# A nanobody against the PH domain of UDP-sugar-dependent glycosyltransferase 52

The surface this nanobody covers is made of several strands, their neighbouring loops and a short helical stretch, with aromatic side chains lying among lysines and acidic residues. It belongs to the PH domain of UDP-sugar-dependent glycosyltransferase 52 from Dictyostelium discoideum.

Target sequence: DYVLENYLYKKGDFFWKKYWFVLTPDSISWYKSSILKETHYPNGTILLSKIVTVDKLDPEETGKPFCLQIMTNTSIHLIQLDTEPQLEHWYHEINRMQK

Starting nanobody: QLQLQESGPGLVKPSETLSLTCTVSGGSIIGRFIFWGWIRQPPGKGLEWIGHINYSGSAKYNPSLENRVTISVDTSKNQFSLKLSSVTAADTAVYYCARDGIGNEGDDYVDYRGQGTLVTVSS

This is the structural model for those sequences.
């Protein structure tokens, strides 16, 4: 049903906030916690079909390591992983399923 | 290691302008997706976001304060600043400068901030 899930950080207006992210073949969704996934609508959803690019960001751009930029025609989302292997795994899986 | 330090007067009279400067060391203020902000904590209350700015001068403010607040950046000095006009006793708080940070379970929270400076508004 899902491919990957984990707590990740996502950039809001000023703060980076922790959300439970769920990657499925169709979408990326995030919830305030893994428990809320079971009973609530997600805080947000990106359809993989709407993604224009997924890019690894140089740490100098965000001041933080292990960041991805996910761009759609209407939005830009910045996400941070805990480690380089996690970054590579999510980057590859999103790109693999987007095709 | 990145360090942020607030400076400015600790006592401001009612109706006057509160003015603070944040000096950034150990790293550059320049970054496309880096935001520099001001937050405050009134006595006995939680943190309140005042506003933020990026290195190019693009700013966003808390709607509750936006008609009284100006945030500026000076990249040549690696500094950014806060001016809050027409202050009252309600503006008494510890003021922190900060770089965008990480919240816990969706709570707003910054990991990169200065030590804070108490500004008291008093006659």
């Amino acid at each position: 049903d899902y491919v990957l899930e984990n707590y990740l950080y996502k950039k809001g207006d000023f703060f980076w906030k922790k959300y439970w992210f769920v990657l499925t073949p169709d979408s990326i969704s995030w919830y305030k916690s893994s428990i809320l996934k079971e009973t609530h609508y997600p805080n947000g959803t990106i359809l993989l079909s709407k993604i224009v690019t997924v890019d690894k960001l140089d740490p100098e751009e965000t001041g933080k390591p292990f960041c991805l930029q996910i761009m759609t025609n209407t939005s830009i989302h910045l996400i941070q992983l805990d480690t380089e292997p996690q970054l590579e795994h999510w980057y590859h899986e999103i790109n693999r399923m987007q095709k | 290691q990145l360090q942020l330090q607030e400076s400015g007067p600790g006592l401001v009279k009612p109706s006057e302008t509160l003015s603070l400067t944040c000096t950034v060391s150990g790293g550059s203020i320049i970054g496309r997706f880096i935001f520099w902000g001001w937050i405050r904590q009134p006595p006995g209350k939680g943190l309140e976001w005042i506003g933020h700015i990026n290195y190019s001068g693009s700013a966003k403010y808390n709607p509750s304060l936006e008609n009284r607040v100006t945030i500026s950046v000076d990249t040549s000095k690696n500094q950014f600043s806060l001016k809050l006009s027409s202050v009252t006793a309600a503006d008494t708080a510890v003021y922190y400068c900060a770089r965008d940070g990480i919240g816990n379970e969706g709570d707003d929270y910054v990991d990169y901030r200065g030590q804070g400076t108490l500004v008291t508004v008093s006659s």

Numbering is sequential along each chain and follows no antibody scheme. All structures and outcomes are model predictions, so experiments might show something different. Each candidate is compared with the parent, the best design up to that point.

## CDR1 and the helical stretch

The first candidate, I34Q in CDR1, ranks worse than the starting design. It exchanges a branched hydrocarbon for a polar amide, but neither version is placed reliably on the target, so contacts cannot explain the difference.

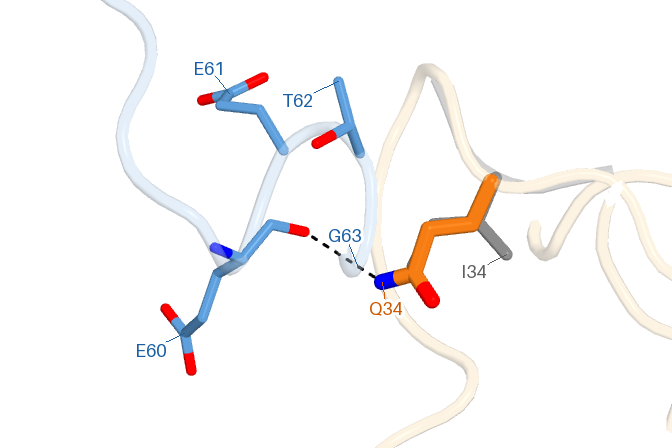
I34Q near target E60, E61, T62 and G63, with the old side chain gray, the new one orange and target residues blue. Each close-up shows one of several predicted models, with close polar atoms joined by dashes; the text counts only contacts that most of the models share.

G31D, also in CDR1, is a predicted loss. Aspartate adds charge and restricts a flexible backbone, though without a dependable model of either complex the cause stays open.

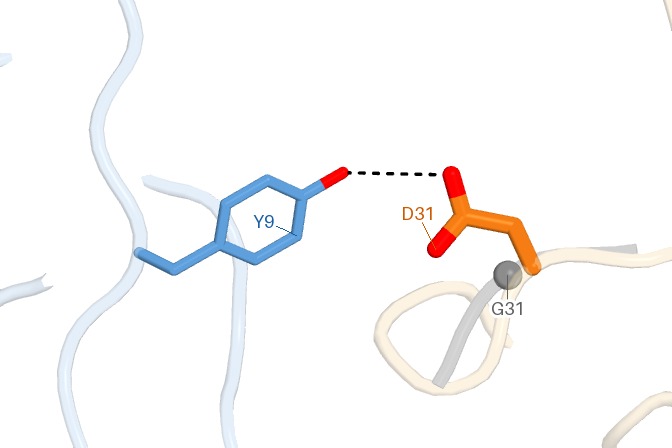
G31D near target Y9, with the old binder laid onto the new pose.

## CDR3 along the strands

G103Y in CDR3 is a predicted gain and becomes the parent. The nanobody now takes a defined position, with its Y103 against target F15. A ring can cover an exposed phenylalanine in a way that glycine cannot, which plausibly helps anchor the loop.

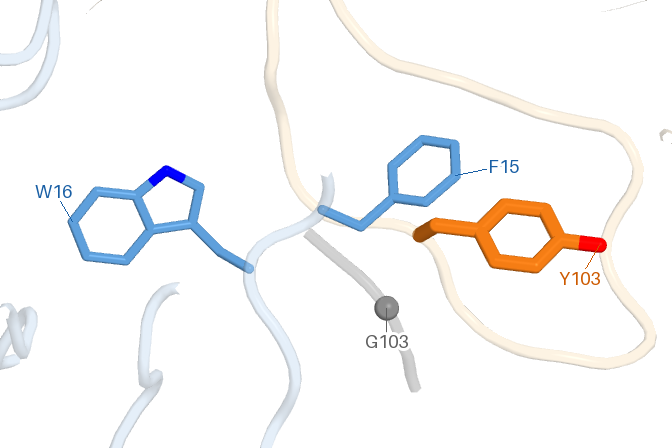
G103Y with target F15 and W16.

R32S/I102L/Y103F, spanning CDR1 and CDR3, ranks far worse. In the parent, binder R32 forms a salt bridge with target E61, while I102 and Y103 rest on target Y9 and F15. The candidate has no reliable placement. Removing the arginine's charge is the sharpest chemical change, but the edits are not separated here.

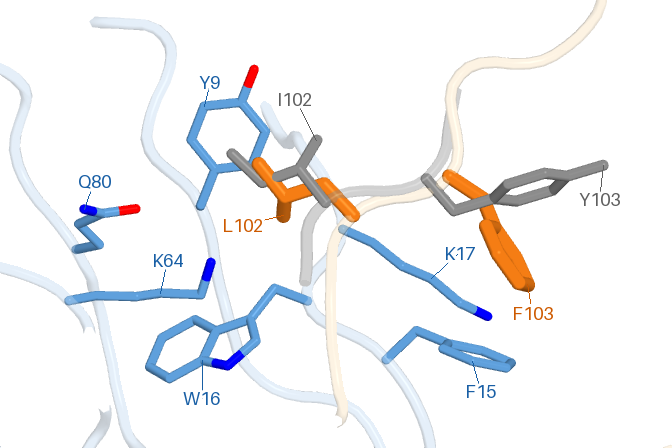
I102L and Y103F among target Y9, F15, W16, K17, K64 and Q80.

I102Y in CDR3 is favored by the calculation and is carried forward. Where isoleucine meets only target Y9, tyrosine also lies against W16, K64 and Q80, and hydrogen-bonds to Q80. A ring with a polar tip seems well matched to this partly aromatic, partly polar site. Nearby, binder D100 gains a salt bridge to target K11, and binder Y103 reaches target K17.

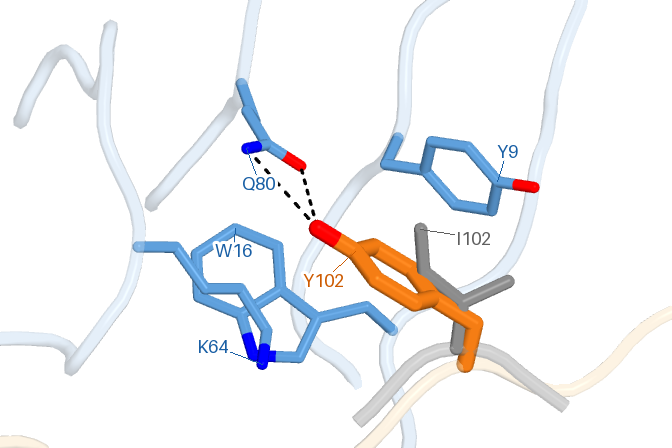
I102Y with target Y9, W16, K64 and Q80.

D100I/G101F/N104Y, all in CDR3, is a large predicted loss. The parent's D100 pairs with target K11, touches F14 and makes a backbone hydrogen bond with K64. Binder G101 bonds main chain to main chain with target W16, and binder N104 hydrogen-bonds to target Y9. The candidate loses its defined position, perhaps because it removes a charge and crowds a closely fitted loop.

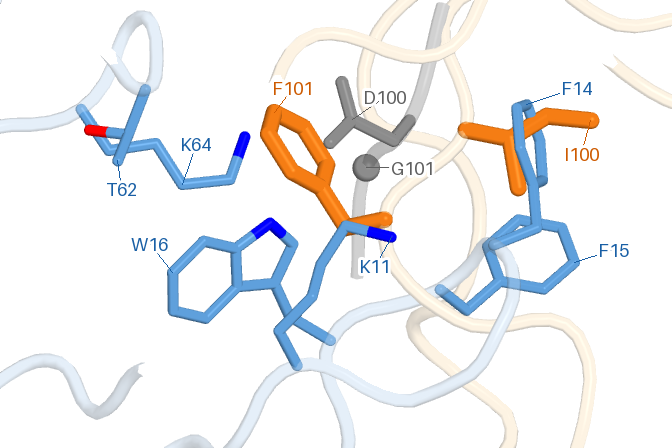
G101F and D100I laid onto the parent's pose, near target K11, F14, F15, W16 and K64.

## Around target K11 and F14

I34L/D100V/Y103D gives a far poorer predicted binder. Binder I34 in CDR1 normally sits on target T62 and G63, while binder Y103 covers target F15 and K17 and bonds to the W16 backbone. Valine at 100 cannot pair with target K11, and aspartate at 103 offers no ring. Any of these changes could contribute to the model's failure to settle on a complex.

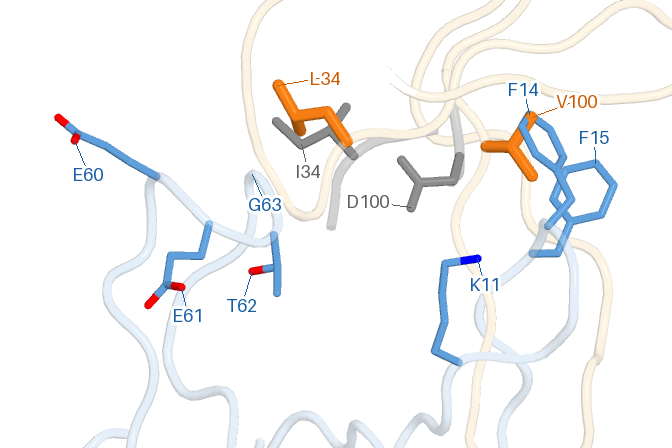
D100V and I34L laid onto the parent's pose, near target K11, F14, T62 and G63.

F35D in CDR1 ranks far better and becomes the parent. The phenylalanine lies against target K11 and F14, whereas aspartate keeps the F14 contact and forms a salt bridge with K11. Binder D100 also gains a salt bridge to target K64 and contact with W16. The likely lesson is that this lysine is better served by an opposite charge than by a hydrophobic cover.

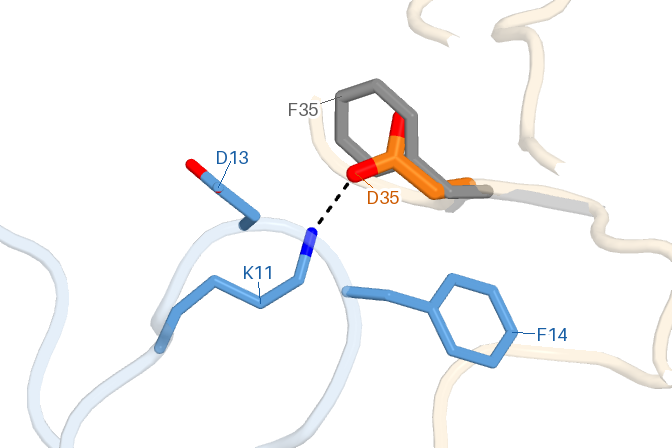
F35D with target K11, D13 and F14.

D100P in CDR3 is disfavored by the calculation. Proline touches target F14 and F15 but gives up the salt bridges to K11 and K64 and the backbone hydrogen bond with K64. Elsewhere, binder D111 pairs with target K64, binder R99 no longer sits close to that like charge, and binder W49 meets target F14. These adjustments may cushion the loss.

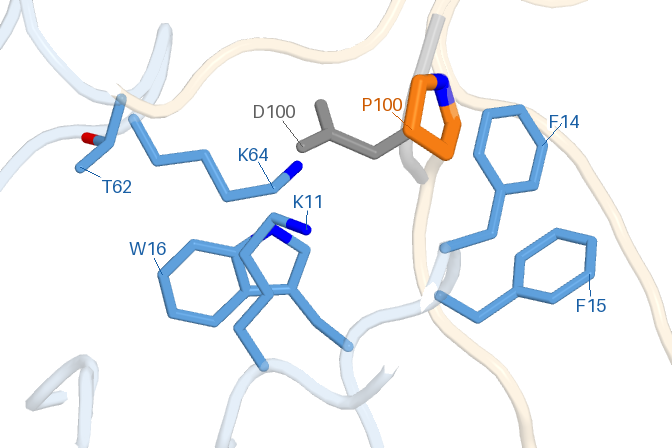
D100P with target K11, F14, F15, W16 and K64.

R32S/D35N/R99G, across CDR1 and CDR3, brings a large predicted loss. It removes the charges that pair with target E61 and K11, along with binder R99, which rests on target G63 and hydrogen-bonds to its backbone. No trustworthy placement remains. Any relief of repulsion between R99 and target K64 is apparently outweighed, though no single edit can be blamed.

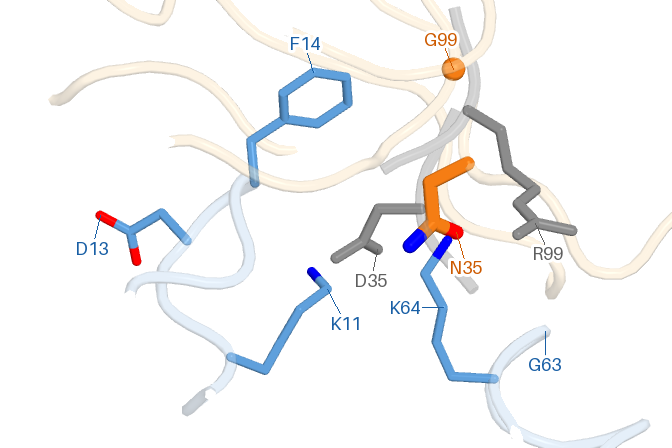
D35N and R99G with target K11, D13, F14, G63 and K64.

## The backbone at target W16

Y103F in CDR3 ranks about the same, so the parent keeps its tyrosine. Phenylalanine preserves the contacts with target F15 and K17 and the main-chain hydrogen bond with W16. The hydroxyl appears dispensable, which suggests that this edit alone does not account for the earlier R32S/I102L/Y103F result, although the parent has since changed.

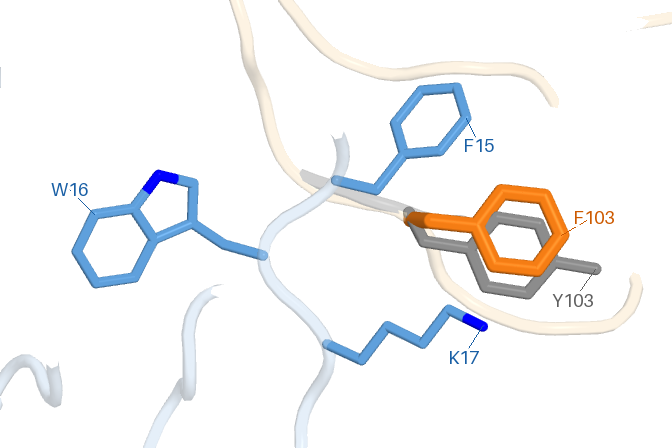
Y103F with target F15, W16 and K17.

G101H, in the same loop, is strongly disfavored. The backbone bond to target W16 survives, and histidine adds contact with target F15. Binder V110 loses its own contact with F15, while binder N104 picks up target K18. The contacts do not explain a loss this large, but the loop may need glycine's small size or backbone freedom.

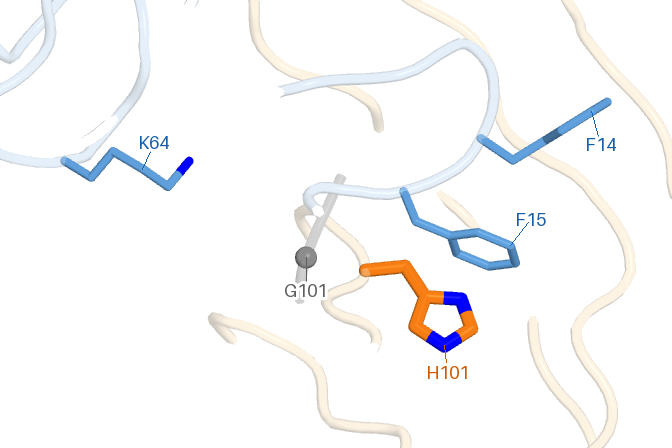
G101H with target F14, F15 and K64.

## The flanks at target E61 and F15

R32L in CDR1 is a poorer predicted binder. The salt bridge to target E61 gives way to a glancing contact, and a new contact between binder W49 and target F14 does not compensate. This single edit supports the idea that position 32 benefits from a positive charge facing the acidic helix.

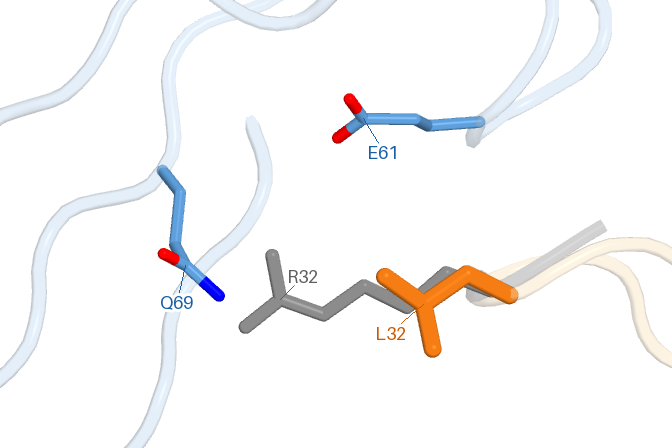
R32L with target E61 and Q69.

D107S/D108Y/V110L in CDR3 ranks better, and all three edits pass into the parent. Position 107 makes no lasting contact before or after. Y108 reaches target F15, which the aspartate does not, and L110 keeps valine's contact with that ring. Binder R32 adds a main-chain bond with target E61, and binder N104 meets target K18. In exchange, binder H52 loses its bond to the target D13 backbone, and binder D100 loses packing against target K11 and W16. Fuller burial of F15 is a reasonable explanation, but the credit belongs to the set.

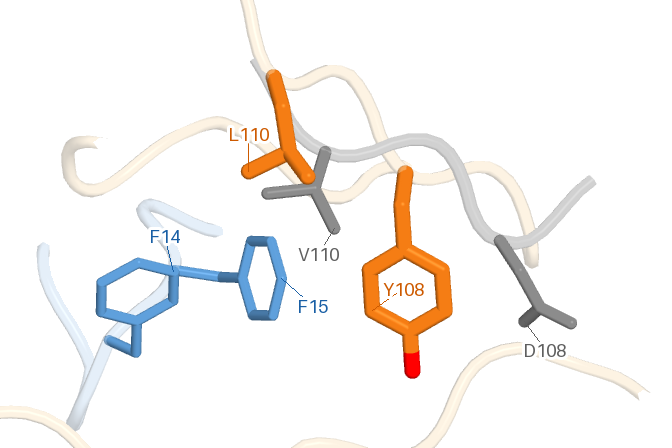
V110L and D108Y with target F14 and F15.

F33R in CDR1 is a predicted loss. Phenylalanine lies across target L57, E61, T62 and L78. Arginine retains T62, L78 and the main-chain bond with E61, and adds a hydrogen bond to target Q69, but no longer covers L57 or E61. Binder W49, H52 and D100 gain contacts with target F14, D13 and K11, respectively. Even so, the leucine-lined patch seems to prefer a ring to a charged chain.

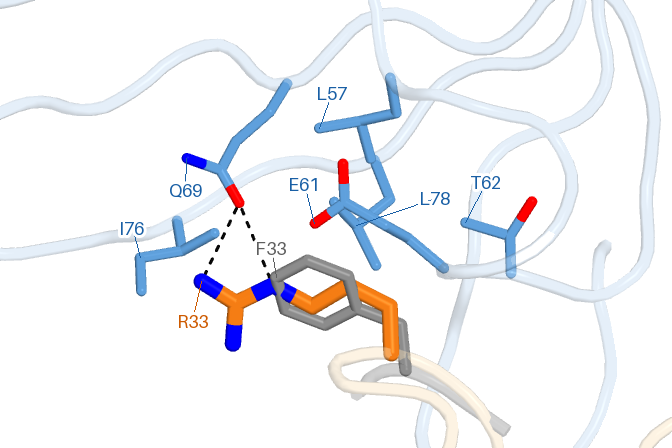
F33R with target L57, E61, T62, Q69, I76 and L78.

I30Y in CDR1 leaves the ranking essentially unchanged and is not kept. Isoleucine only grazes target E60, and tyrosine finds no consistent partner, as one would expect at the rim of an interface.

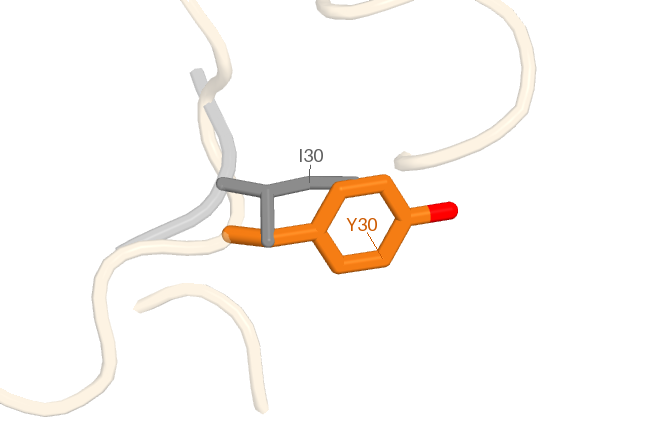
I30Y, with no target residue close enough to be drawn.

## Beside the target F14 loop

G37I, at the end of CDR1, ranks far worse. Both residues merely brush target F14, but binder D100 loses its contact with that ring. This is a small visible change for so large an effect. A branched side chain may disturb the nanobody's own packing beneath its loops.

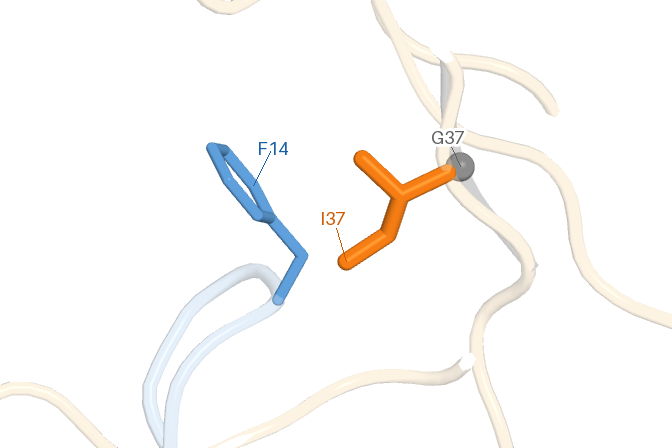
G37I with target F14.

G101W in CDR3 makes a much poorer predicted binder. Tryptophan keeps the backbone bond with target W16 and lies on F14 and F15, while binder W49 gains contact with F14. Binder D100 now touches and hydrogen-bonds to target W16, but loses its K11 salt bridge and its backbone bond with K64. Binder R32 also loses its main-chain bond with target E61. As with histidine, bulk at 101 seems to gain local contact at its neighbours' expense.

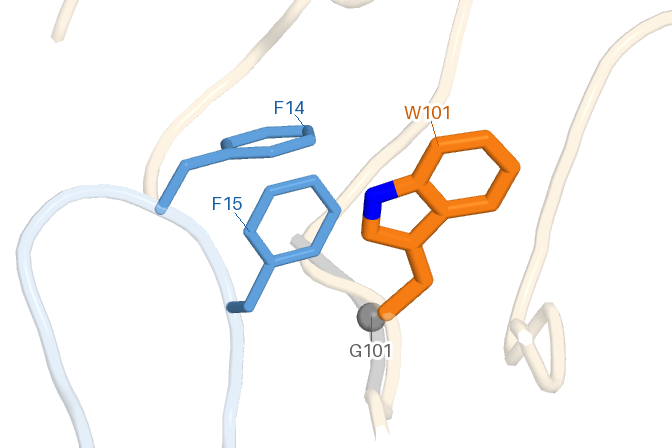
G101W with target F14 and F15.

D100L in CDR3 is heavily disfavored by the calculation. Leucine is roughly similar to aspartate in shape but cannot form its salt bridges with target K11 and K64, and the nanobody is no longer placed with any certainty. Together with D100P, this points to the carboxylate as the feature that matters.

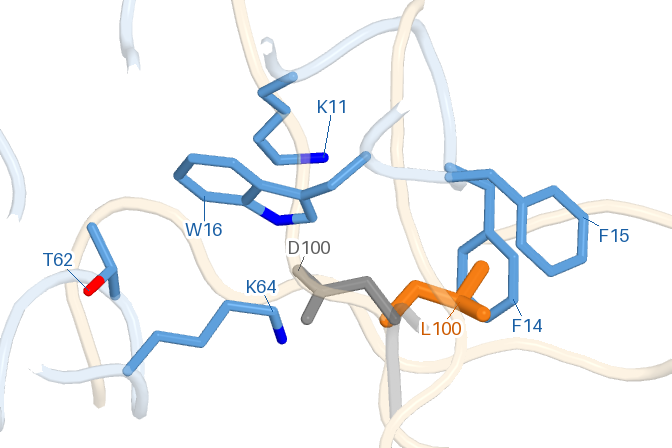
D100L laid onto the parent's pose, near target K11, F14, F15, W16 and K64.

## The interface as a whole

The best design carries F35D/I102Y/G103Y/D107S/D108Y/V110L. It ranks far better than the start and has a confidently predicted interface.

Final nanobody: QLQLQESGPGLVKPSETLSLTCTVSGGSIIGRFIDWGWIRQPPGKGLEWIGHINYSGSAKYNPSLENRVTISVDTSKNQFSLKLSSVTAADTAVYYCARDGYYNEGSYYLDYRGQGTLVTVSS

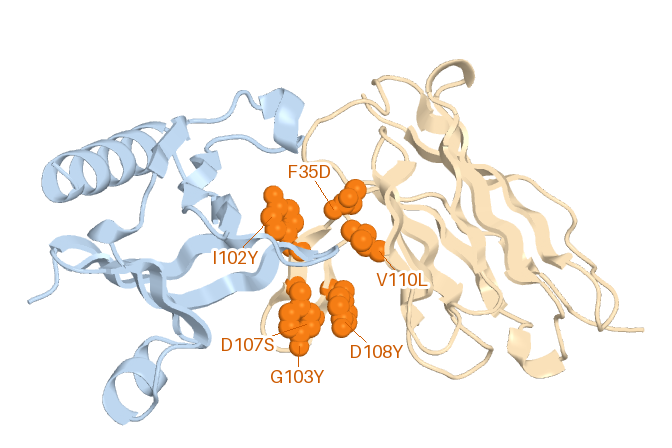
The final complex, with the target pale blue, the binder pale orange and side chains that differ from the start as orange spheres.

The predictions favor acidic side chains facing the target's lysines: binder D35 pairs with K11, and binder D100 with K11 and K64. Charges run the other way where binder R32 meets target E61 and binder K60 in CDR2 meets target D13, although position 60 is untested.

They also favor rings on the hydrophobic patches. Binder F33 covers target L57 and L78, and binder Y102 fits among target Y9, W16, K64 and Q80. At binder position 103, tyrosine or phenylalanine serves against target F15, with binder Y108 and L110 beside the same ring. Main-chain hydrogen bonds tie CDR3 to target W16 and K18, and CDR1 to target E61.

The calculation prefers glycine at binder positions 37 and 101 to every larger residue tried. It disfavors hydrophobic replacements for binder D100 or R32, and arginine in place of binder F33. Added contact is predicted to help most when it leaves the salt bridges and the close backbone fit intact.